Refining a nanobody against a mycobacterial NmrA-like protein

The target was an NmrA-like domain-containing protein from Mycobacterium, possibly a single domain of it: MALSVVGAQVMPDSGYNTAKAAQENLIKNSGRPYSIVRATPFYEFALGLADSATDGDVVRLPPALFRPIAADDVATAVARAAVARPTNAVLEIAGPEAMGMDDFVRLGLAANGDQRRVVTDAQAPYFGAVIDDHTLAPDETATIFATRYSDWIDADSSRRI

The starting binder was a nanobody (VHH) of 124 residues: QVQLVESGGGLVQTGDSLRLSCAASGRTLSLLAMGWFRQAPGKERELVAAIVIALGITYYADFAKGRFTISRDNAKNMLYLRMSSLKPEDTAVYYCAAGIGPDGGTDPEDMNYWGQGTQVTVSS

Predicted structure:
């Protein structure tokens, strides 16, 4: 069982995502039984995404839609795949809500008391690639988990106090 | 944004144990992965052990399984590598690394921040 990222195969200008795509291809071509879980970005990624796009006190991000997912839901999917028979296939998983990447980070920064200002720019790079509403879209057959971002934020804020 | 400082390296004998420490500072709440990597002269940098922070999952290279233990102290922002049954082939510079990638990836290419490295030398 291996964990990968939704969209990795379609971002050749991204070193991060190109490396993930290469890992998937090595696994698929290994001749051994496998299962690959592709997750959309974690809710926990919001601060790291902000850091990757920060210049001074400004965070520049695209409005591209994606379906971020709670890491606990990813852990559930990974645990299930690890004990199941290998499927020799890719299973995509995603969270319940499509949202703009700019708004995702706005909410994440606000929840953490972070004063950085998010500026929307459709051409802002995501790990080196320019993305649109389809780049990070999960497969139509993806398993959708139920944890909503607002509910996750409320629970996470309690633990961070 | 994140600073990583390793300590605990040194010269030891085959069979000895050693604990490496990594102090993280700065915007550490953004980190989704941390790990230890090593590089011997003339070789590529390779994973030793890593933690996917949000998932609580640990990974070990095959050579490290059963001999090395990675752990993290969240309150102190410390990452540790306890190395036991050390062998001459474990001689390398050991690097602490941390990443902010969307899936908490633990390959060298996933890491955004690197420490300066600490030398471990295992004599026969």
């Amino acid at each position: 069982m291996a964990l990968s990222v939704v969209g990795a195969q379609v971002m050749p200008d991204s070193g991060y995502n190109t490396a993930k795509a290469a890992q998937e291809n090595l696994i698929k071509n290994s001749g051994r039984p496998y299962s690959i879980v592709r997750a959309t970005p974690f809710y926990e990624f919001a601060l790291g995404l902000a850091d990757s796009a920060t210049d001074g006190d400004v965070v520049r991000l695209p409005p591209a839609l994606f379906r971020p997912i709670a890491a606990d839901d990813v852990a559930t999917a990974v645990a299930r795949a690890a004990v199941a028979r290998p499927t020799n296939a890719v299973l995509e998983i995603a969270g319940p809500e499509a949202m703009g990447m700019d708004d995702f980070v706005r909410l994440g920064l606000a929840a953490n008391g972070d004063q950085r200002r998010v500026v929307t720019d459709a051409q802002a790079p995501y790990f080196g690639a320019v993305i649109d509403d389809h780049t990070l879209a999960p497969d139509e057959t993806a398993t959708i988990f139920a944890t909503r971002y607002s509910d996750w934020i409320d629970a996470d804020s309690s633990r961070r106090i | 944004q994140v600073q990583l400082v390793e300590s605990g390296g040194g010269l030891v004998q085959t069979g000895d144990s050693l604990r490496l420490s990594c102090a993280a500072s700065g915007r550490t709440l953004s980190l989704l992965a941390m790990g230890w990597f090593r590089q011997a002269p003339g070789k590529e940098r390779e994973l030793v052990a890593a933690i996917v922070i949000a998932l609580g999952i640990t990974y070990y290279a095959d050579f490290a399984k059963g001999r090395f233990t990675i752990s993290r102290d969240n309150a102190k922002n410390m990452l540790y590598l306890r190395m036991s049954s050390l062998k001459p082939e474990d001689t390398a510079v050991y690097y602490c690394a941390a990443g902010i990638g969307p899936d908490g990836g633990t390959d060298p290419e996933d890491m955004n921040y690197w420490g300066q490295g600490t030398q471990v030398t295992v004599s026969s």

Every structure and outcome here came from a prediction model, and real binding may differ. Residues are numbered sequentially along each chain, without an antibody numbering scheme.

The site on the target combined an aromatic patch, around Y16, F42 and F45, with a helical stretch running from E44 to S52. Nearby lay the charged K20 and R116 and the small hydrophobic residues A71, V74 and A75. The nanobody approached with all three of its binding loops, CDR1, CDR2 and CDR3. Each design below was made from the best one so far, the working design, and compared with it. All mutations were in the nanobody.

Design 1. We begin with P102K, in CDR3. The proline packed against the target's Y16, P41, F45 and F127, and its backbone formed a hydrogen bond with that of the target's F42. The mutant ranked far lower, and the model could not place it with confidence. A long, charged lysine probably suited these nonpolar rings poorly, and it also lacked proline's ability to stiffen a loop.

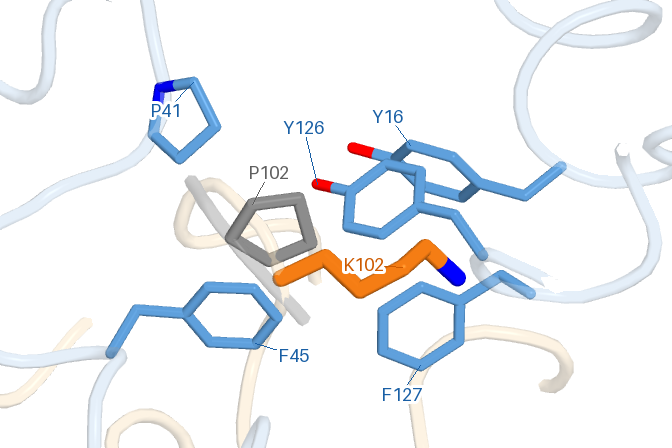
P102K beside the target's Y16, P41, F45, Y126 and F127, with the old side chain in gray, the new one in orange and target residues in blue. Only one of the repeated predictions is pictured each time, with dashes for its possible hydrogen bonds; a bond that most other predictions lack is treated as absent in the text.

Design 2. P102Y put an aromatic residue in place of the same proline, among the same target rings. This design underperformed badly in silico and had no reliable docked position. Aromatic side chains often pair well, but tyrosine may have been too large for a space that fitted proline, or may have let the loop lose its shape.

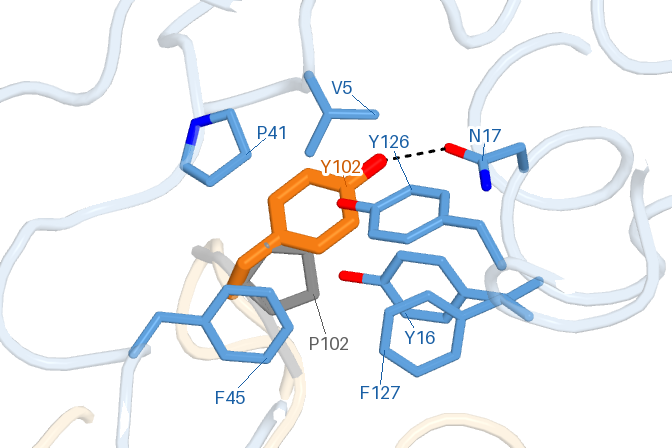
P102Y with nearby target residues, including Y16, P41, F45 and F127.

Design 3. In CDR1, S30F replaced a serine that rested against the target's L47 and hydrogen-bonded to its D51. By the model, the result was much less likely to bind. No dependable pose emerged. Phenylalanine has no hydroxyl to offer an aspartate, and its ring plausibly needed more room than the target's helix allowed.

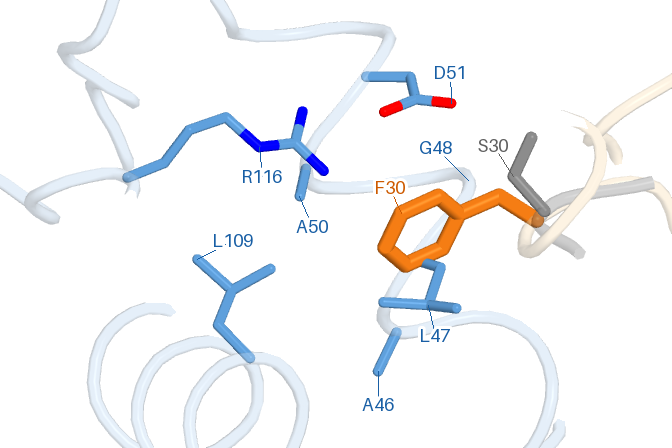
S30F, laid onto the earlier design's pose, near the target's L47, G48, D51 and R116.

Design 4. Two mutations came together, L32Y in CDR1 and I57R in CDR2. The leucine packed on the target's E44 and F45, while the isoleucine only grazed its V78. The pair ranked far below the working design and left the binding position uncertain. Tyrosine could have crowded a close contact, or arginine could have brought charge to a nonpolar edge, but their effects could not be separated.

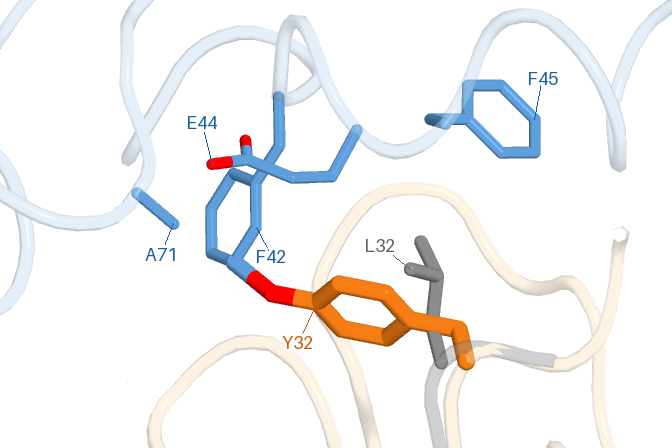
L32Y among the target's F42, E44, F45 and A71.

Design 5. S30M returned to the serine that touched the target's L47 and hydrogen-bonded to D51. In silico it underperformed by a wide margin, again without a trustworthy pose. Methionine is more flexible than phenylalanine, so rigidity alone was an unlikely explanation. Both added bulk and removed the hydroxyl, and either change could have mattered.

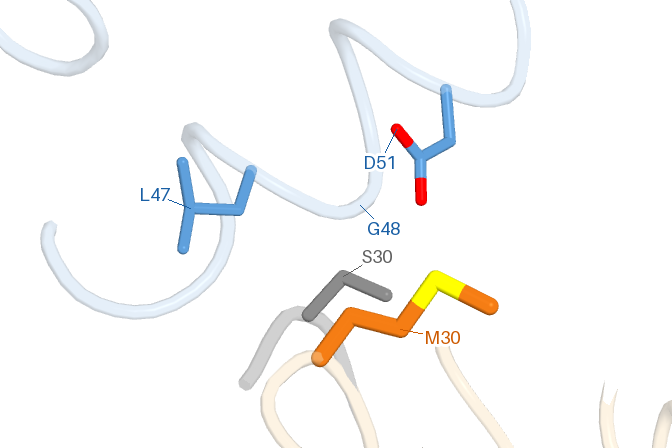
S30M next to the target's L47, G48 and D51.

Design 6. D103A shortened a CDR3 aspartate that packed on the target's V5, hydrogen-bonded to Y16 and made a salt bridge with K20. The ranking was essentially unchanged, and the working design was retained. The alanine packed on the target's F42 instead, and the nanobody's R27 lost its packing on the target's R116. Those polar bonds looked important, yet apparently gave little net benefit. Burying a charge means stripping water from it, which can cancel much of what a salt bridge offers.

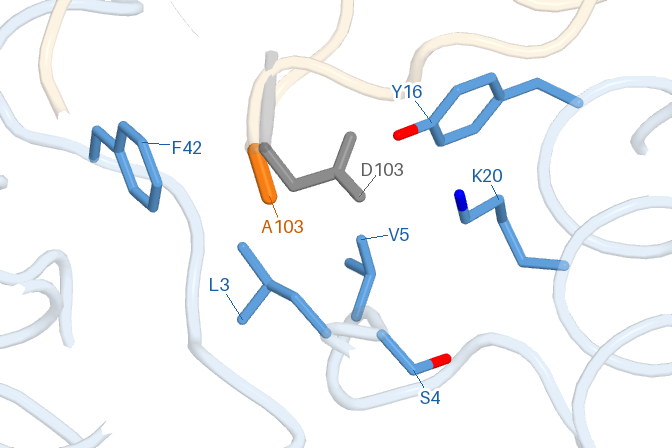
D103A with surrounding target residues, including V5, Y16, K20 and F42.

Design 7. Next came I57E in CDR2 with G105V in CDR3. The isoleucine had brushed the target's V78, and the glycine lay lightly against its Y16 and K20. The model judged this design less likely to bind. The pose shifted, with the glutamate just reaching the target's L3 and the valine packing on Y16. The nanobody's I100 and D103 gained contacts, but its R27, L32 and P102 lost their packing on the target's R116, E44 and P41, respectively. The new contacts seemingly did not repay those losses, though neither mutation could be singled out.

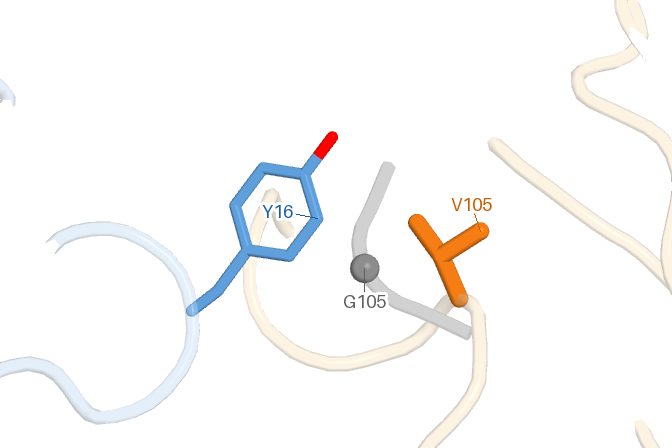
G105V beside the target's Y16, with the old binder laid onto the new pose.

Design 8. L55Y and I57V were both in CDR2. The leucine nestled among the target's F42, A71, V74 and A75, while the isoleucine made only its marginal contact with V78. This combination ranked lower, and its placement was uncertain. An oversized tyrosine in that hydrophobic recess was a plausible cause. However, position 57 was never changed alone, so the valine may have contributed.

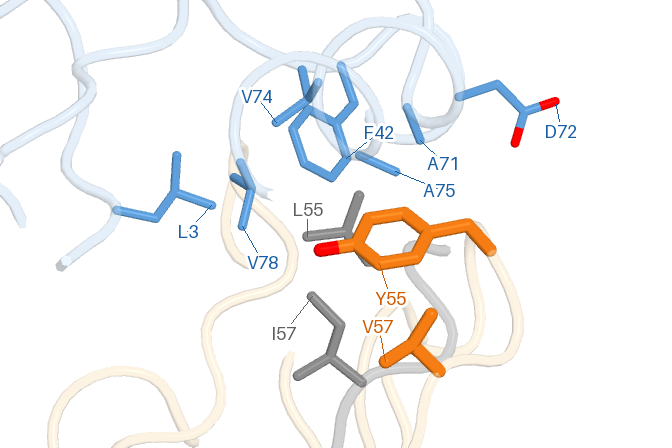
L55Y and I57V near the target's F42, A71, V74, A75 and V78.

Design 9. D107E lengthened a CDR3 aspartate that only just reached the target's Q23. It outperformed its parent in silico and became the working design. The glutamate packed against Q23, suggesting that one extra carbon supplied useful reach at the rim while preserving the charge.

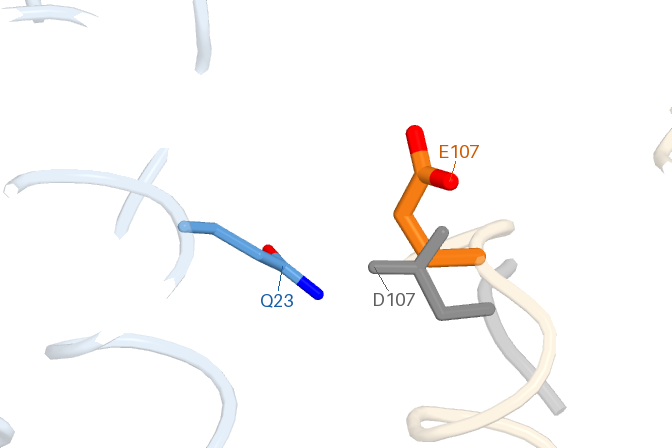
D107E beside the target's Q23.

Design 10. P102T replaced the proline, which now touched the target's V5 as well as Y16, P41, F45 and F127, and still made its backbone hydrogen bond with F42. The design fell far down the ranking, with no convincing pose. Threonine is close to proline in size, so excess bulk could not explain every substitution here. More likely, the position depended on proline's ring, both as a nonpolar surface and as a restraint holding the backbone toward the target's F42.

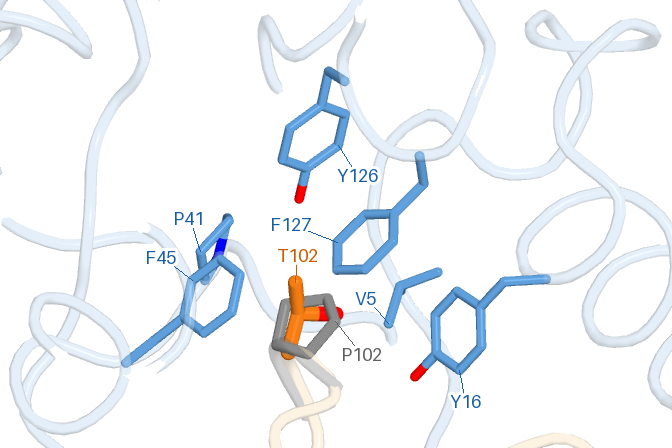
P102T among the target's V5, Y16, P41, F45, Y126 and F127.

Design 11. CDR1 received both L32M and M34V. The leucine lay against the target's E44 and F45, whereas the methionine at 34 had no consistent contact with the target. By the model, this design was far more likely to bind, and both mutations were carried forward. The new M32 kept the leucine's partners and added the target's F42, although the nanobody's P102 lost contact with the target's F127. V34 made no lasting contact. A flexible, unbranched methionine may have fitted better against the phenylalanines, but valine could also have helped by adjusting the loop from within, so the credit belonged to the pair.

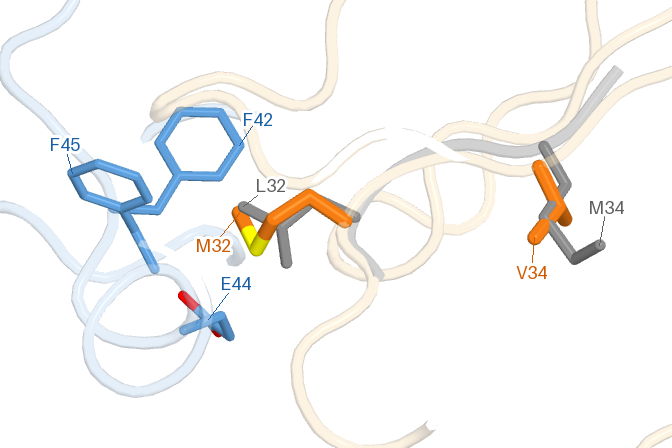
L32M and M34V, shown with the target's F42, E44 and F45.

Design 12. D103W exchanged the aspartate for the largest side chain. In the working design, D103 packed on the target's V5 and F42 and kept its polar bonds to Y16 and K20. The mutant underperformed severely in silico. Tryptophan packed on V5 and Y16, but the nanobody's P102 lost those same partners while regaining the target's F127. A backbone hydrogen bond from the nanobody's G105 to Y16 also disappeared. Since alanine had been tolerated, the likely problem was bulk displacing the neighboring residues, more than the missing charge.

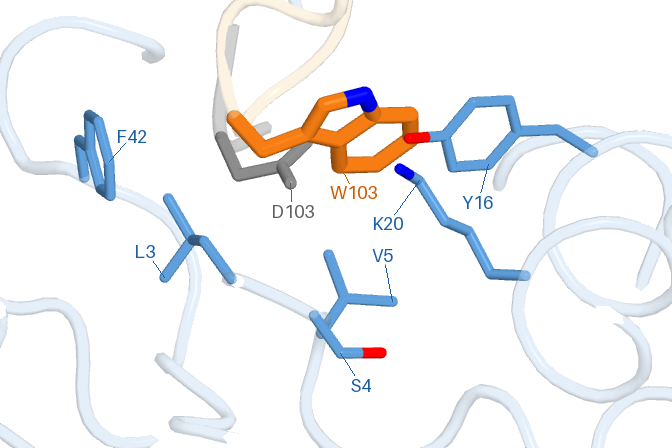
D103W with nearby target residues, including V5, Y16, K20 and F42.

Design 13. S30R placed a positive charge where serine touched the target's L47 and hydrogen-bonded to the acidic D51. The model rated it much less likely to bind and found no pose it could trust. Arginine can in principle pair with aspartate, yet it fared like phenylalanine and methionine. Three chemically different large residues giving the same result pointed to a need for a small side chain, perhaps specifically one with a hydroxyl.

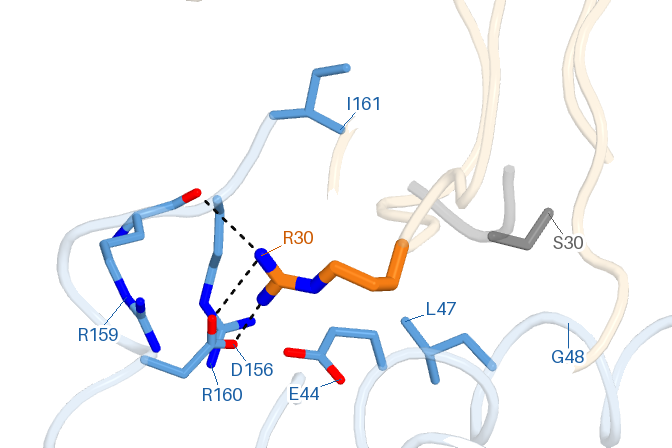
S30R with surrounding target residues, including E44, L47 and G48.

Design 14. M32I changed only the methionine that lay across the target's F42, E44 and F45. It ranked far lower. Isoleucine held on to F45 alone, and the effects spread to CDR3. There P102 traded the target's V5 for F127, D103 lost the target's F42, and G105 lost its hydrogen bond to Y16. Isoleucine branches right beside the backbone and probably could not extend as methionine did. Hydrophobicity alone therefore seemed insufficient at this position.

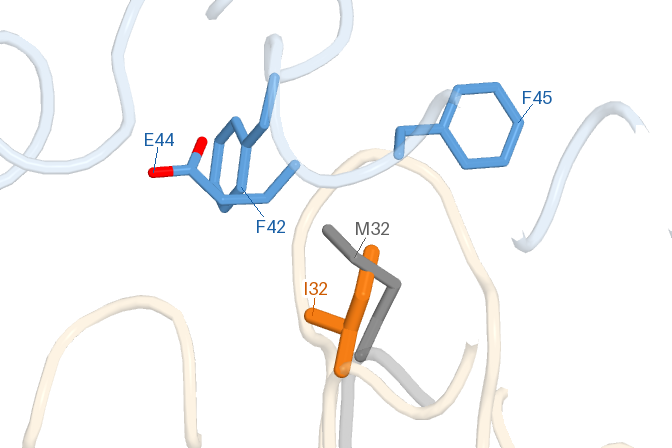
M32I against the target's F42, E44 and F45.

Design 15. V52N, in CDR2, made a polar residue of a valine that had no persistent target contact. This version ranked higher and took over as the working design. The asparagine merely skimmed the target's F42, while the nanobody's P102 lost its packing on the target's V5 and G105 lost its hydrogen bond to Y16. The contacts did not explain the gain.

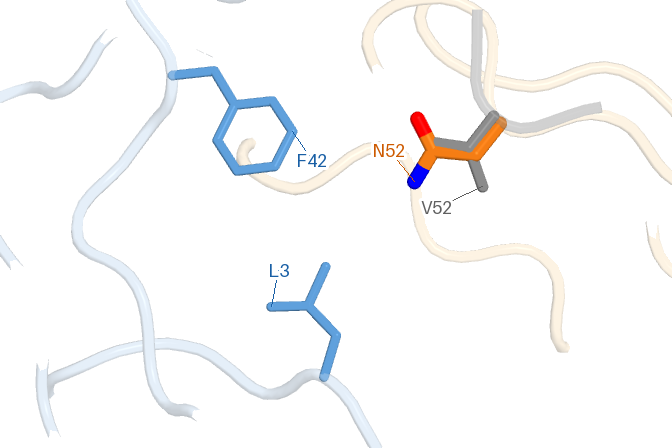
V52N near the target's L3 and F42.

Design 16. E107D restored the original aspartate in place of a glutamate that by now only brushed the target's Q23. The two performed about equally in silico, and the glutamate stayed. The aspartate formed a hydrogen bond with Q23. Glutamate's earlier advantage thus appeared to depend on the rest of the nanobody, which had since changed.

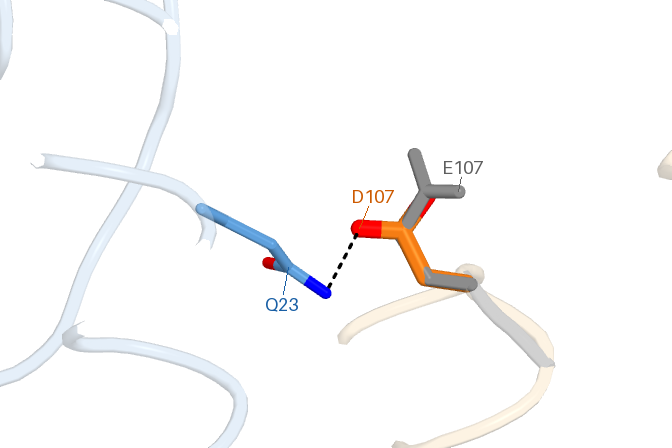
E107D next to the target's Q23.

The best design overall was design 15, carrying L32M, M34V, V52N and D107E. It ranked far above the starting nanobody, and its interface was predicted with confidence.

Its sequence was: QVQLVESGGGLVQTGDSLRLSCAASGRTLSLMAVGWFRQAPGKERELVAAINIALGITYYADFAKGRFTISRDNAKNMLYLRMSSLKPEDTAVYYCAAGIGPDGGTEPEDMNYWGQGTQVTVSS

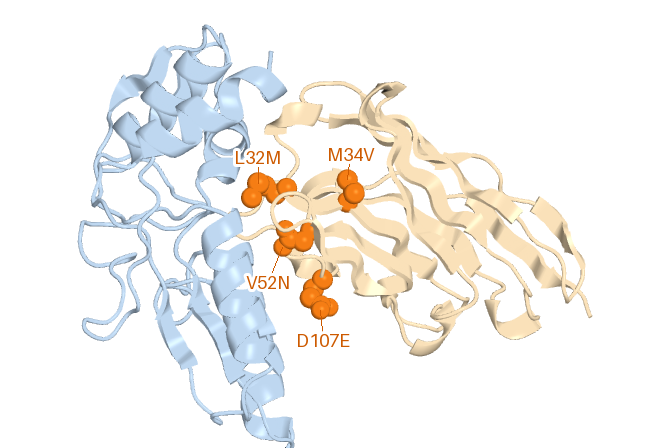
The final complex, with the target in pale blue, the nanobody in pale orange and the side chains that differ from the start as orange spheres.

So what did this target want from a binder? The predictions favored a close fit to its aromatic patch. That meant proline at nanobody position 102, against the target's Y16, P41 and F45, with a backbone hydrogen bond to F42. It also meant an unbranched methionine at 32, introduced alongside valine at 34, lying across the target's F42, E44 and F45. A small serine at 30 was favored beside the target's L47 and D51, and leucine at 55 filled the recess by A71, V74 and A75, though it was never varied alone.

Elsewhere, the predictions accepted either aspartate or alanine at nanobody position 103, ultimately accepted either acidic residue at 107, and preferred asparagine to valine at 52. The nanobody's Q1, R27, A54, I100, E109 and D110 also contacted the target but went untested. The changes to avoid, by the model, were replacing the proline at 102, adding bulk at 30 or 103, and putting a branch next to the backbone at 32.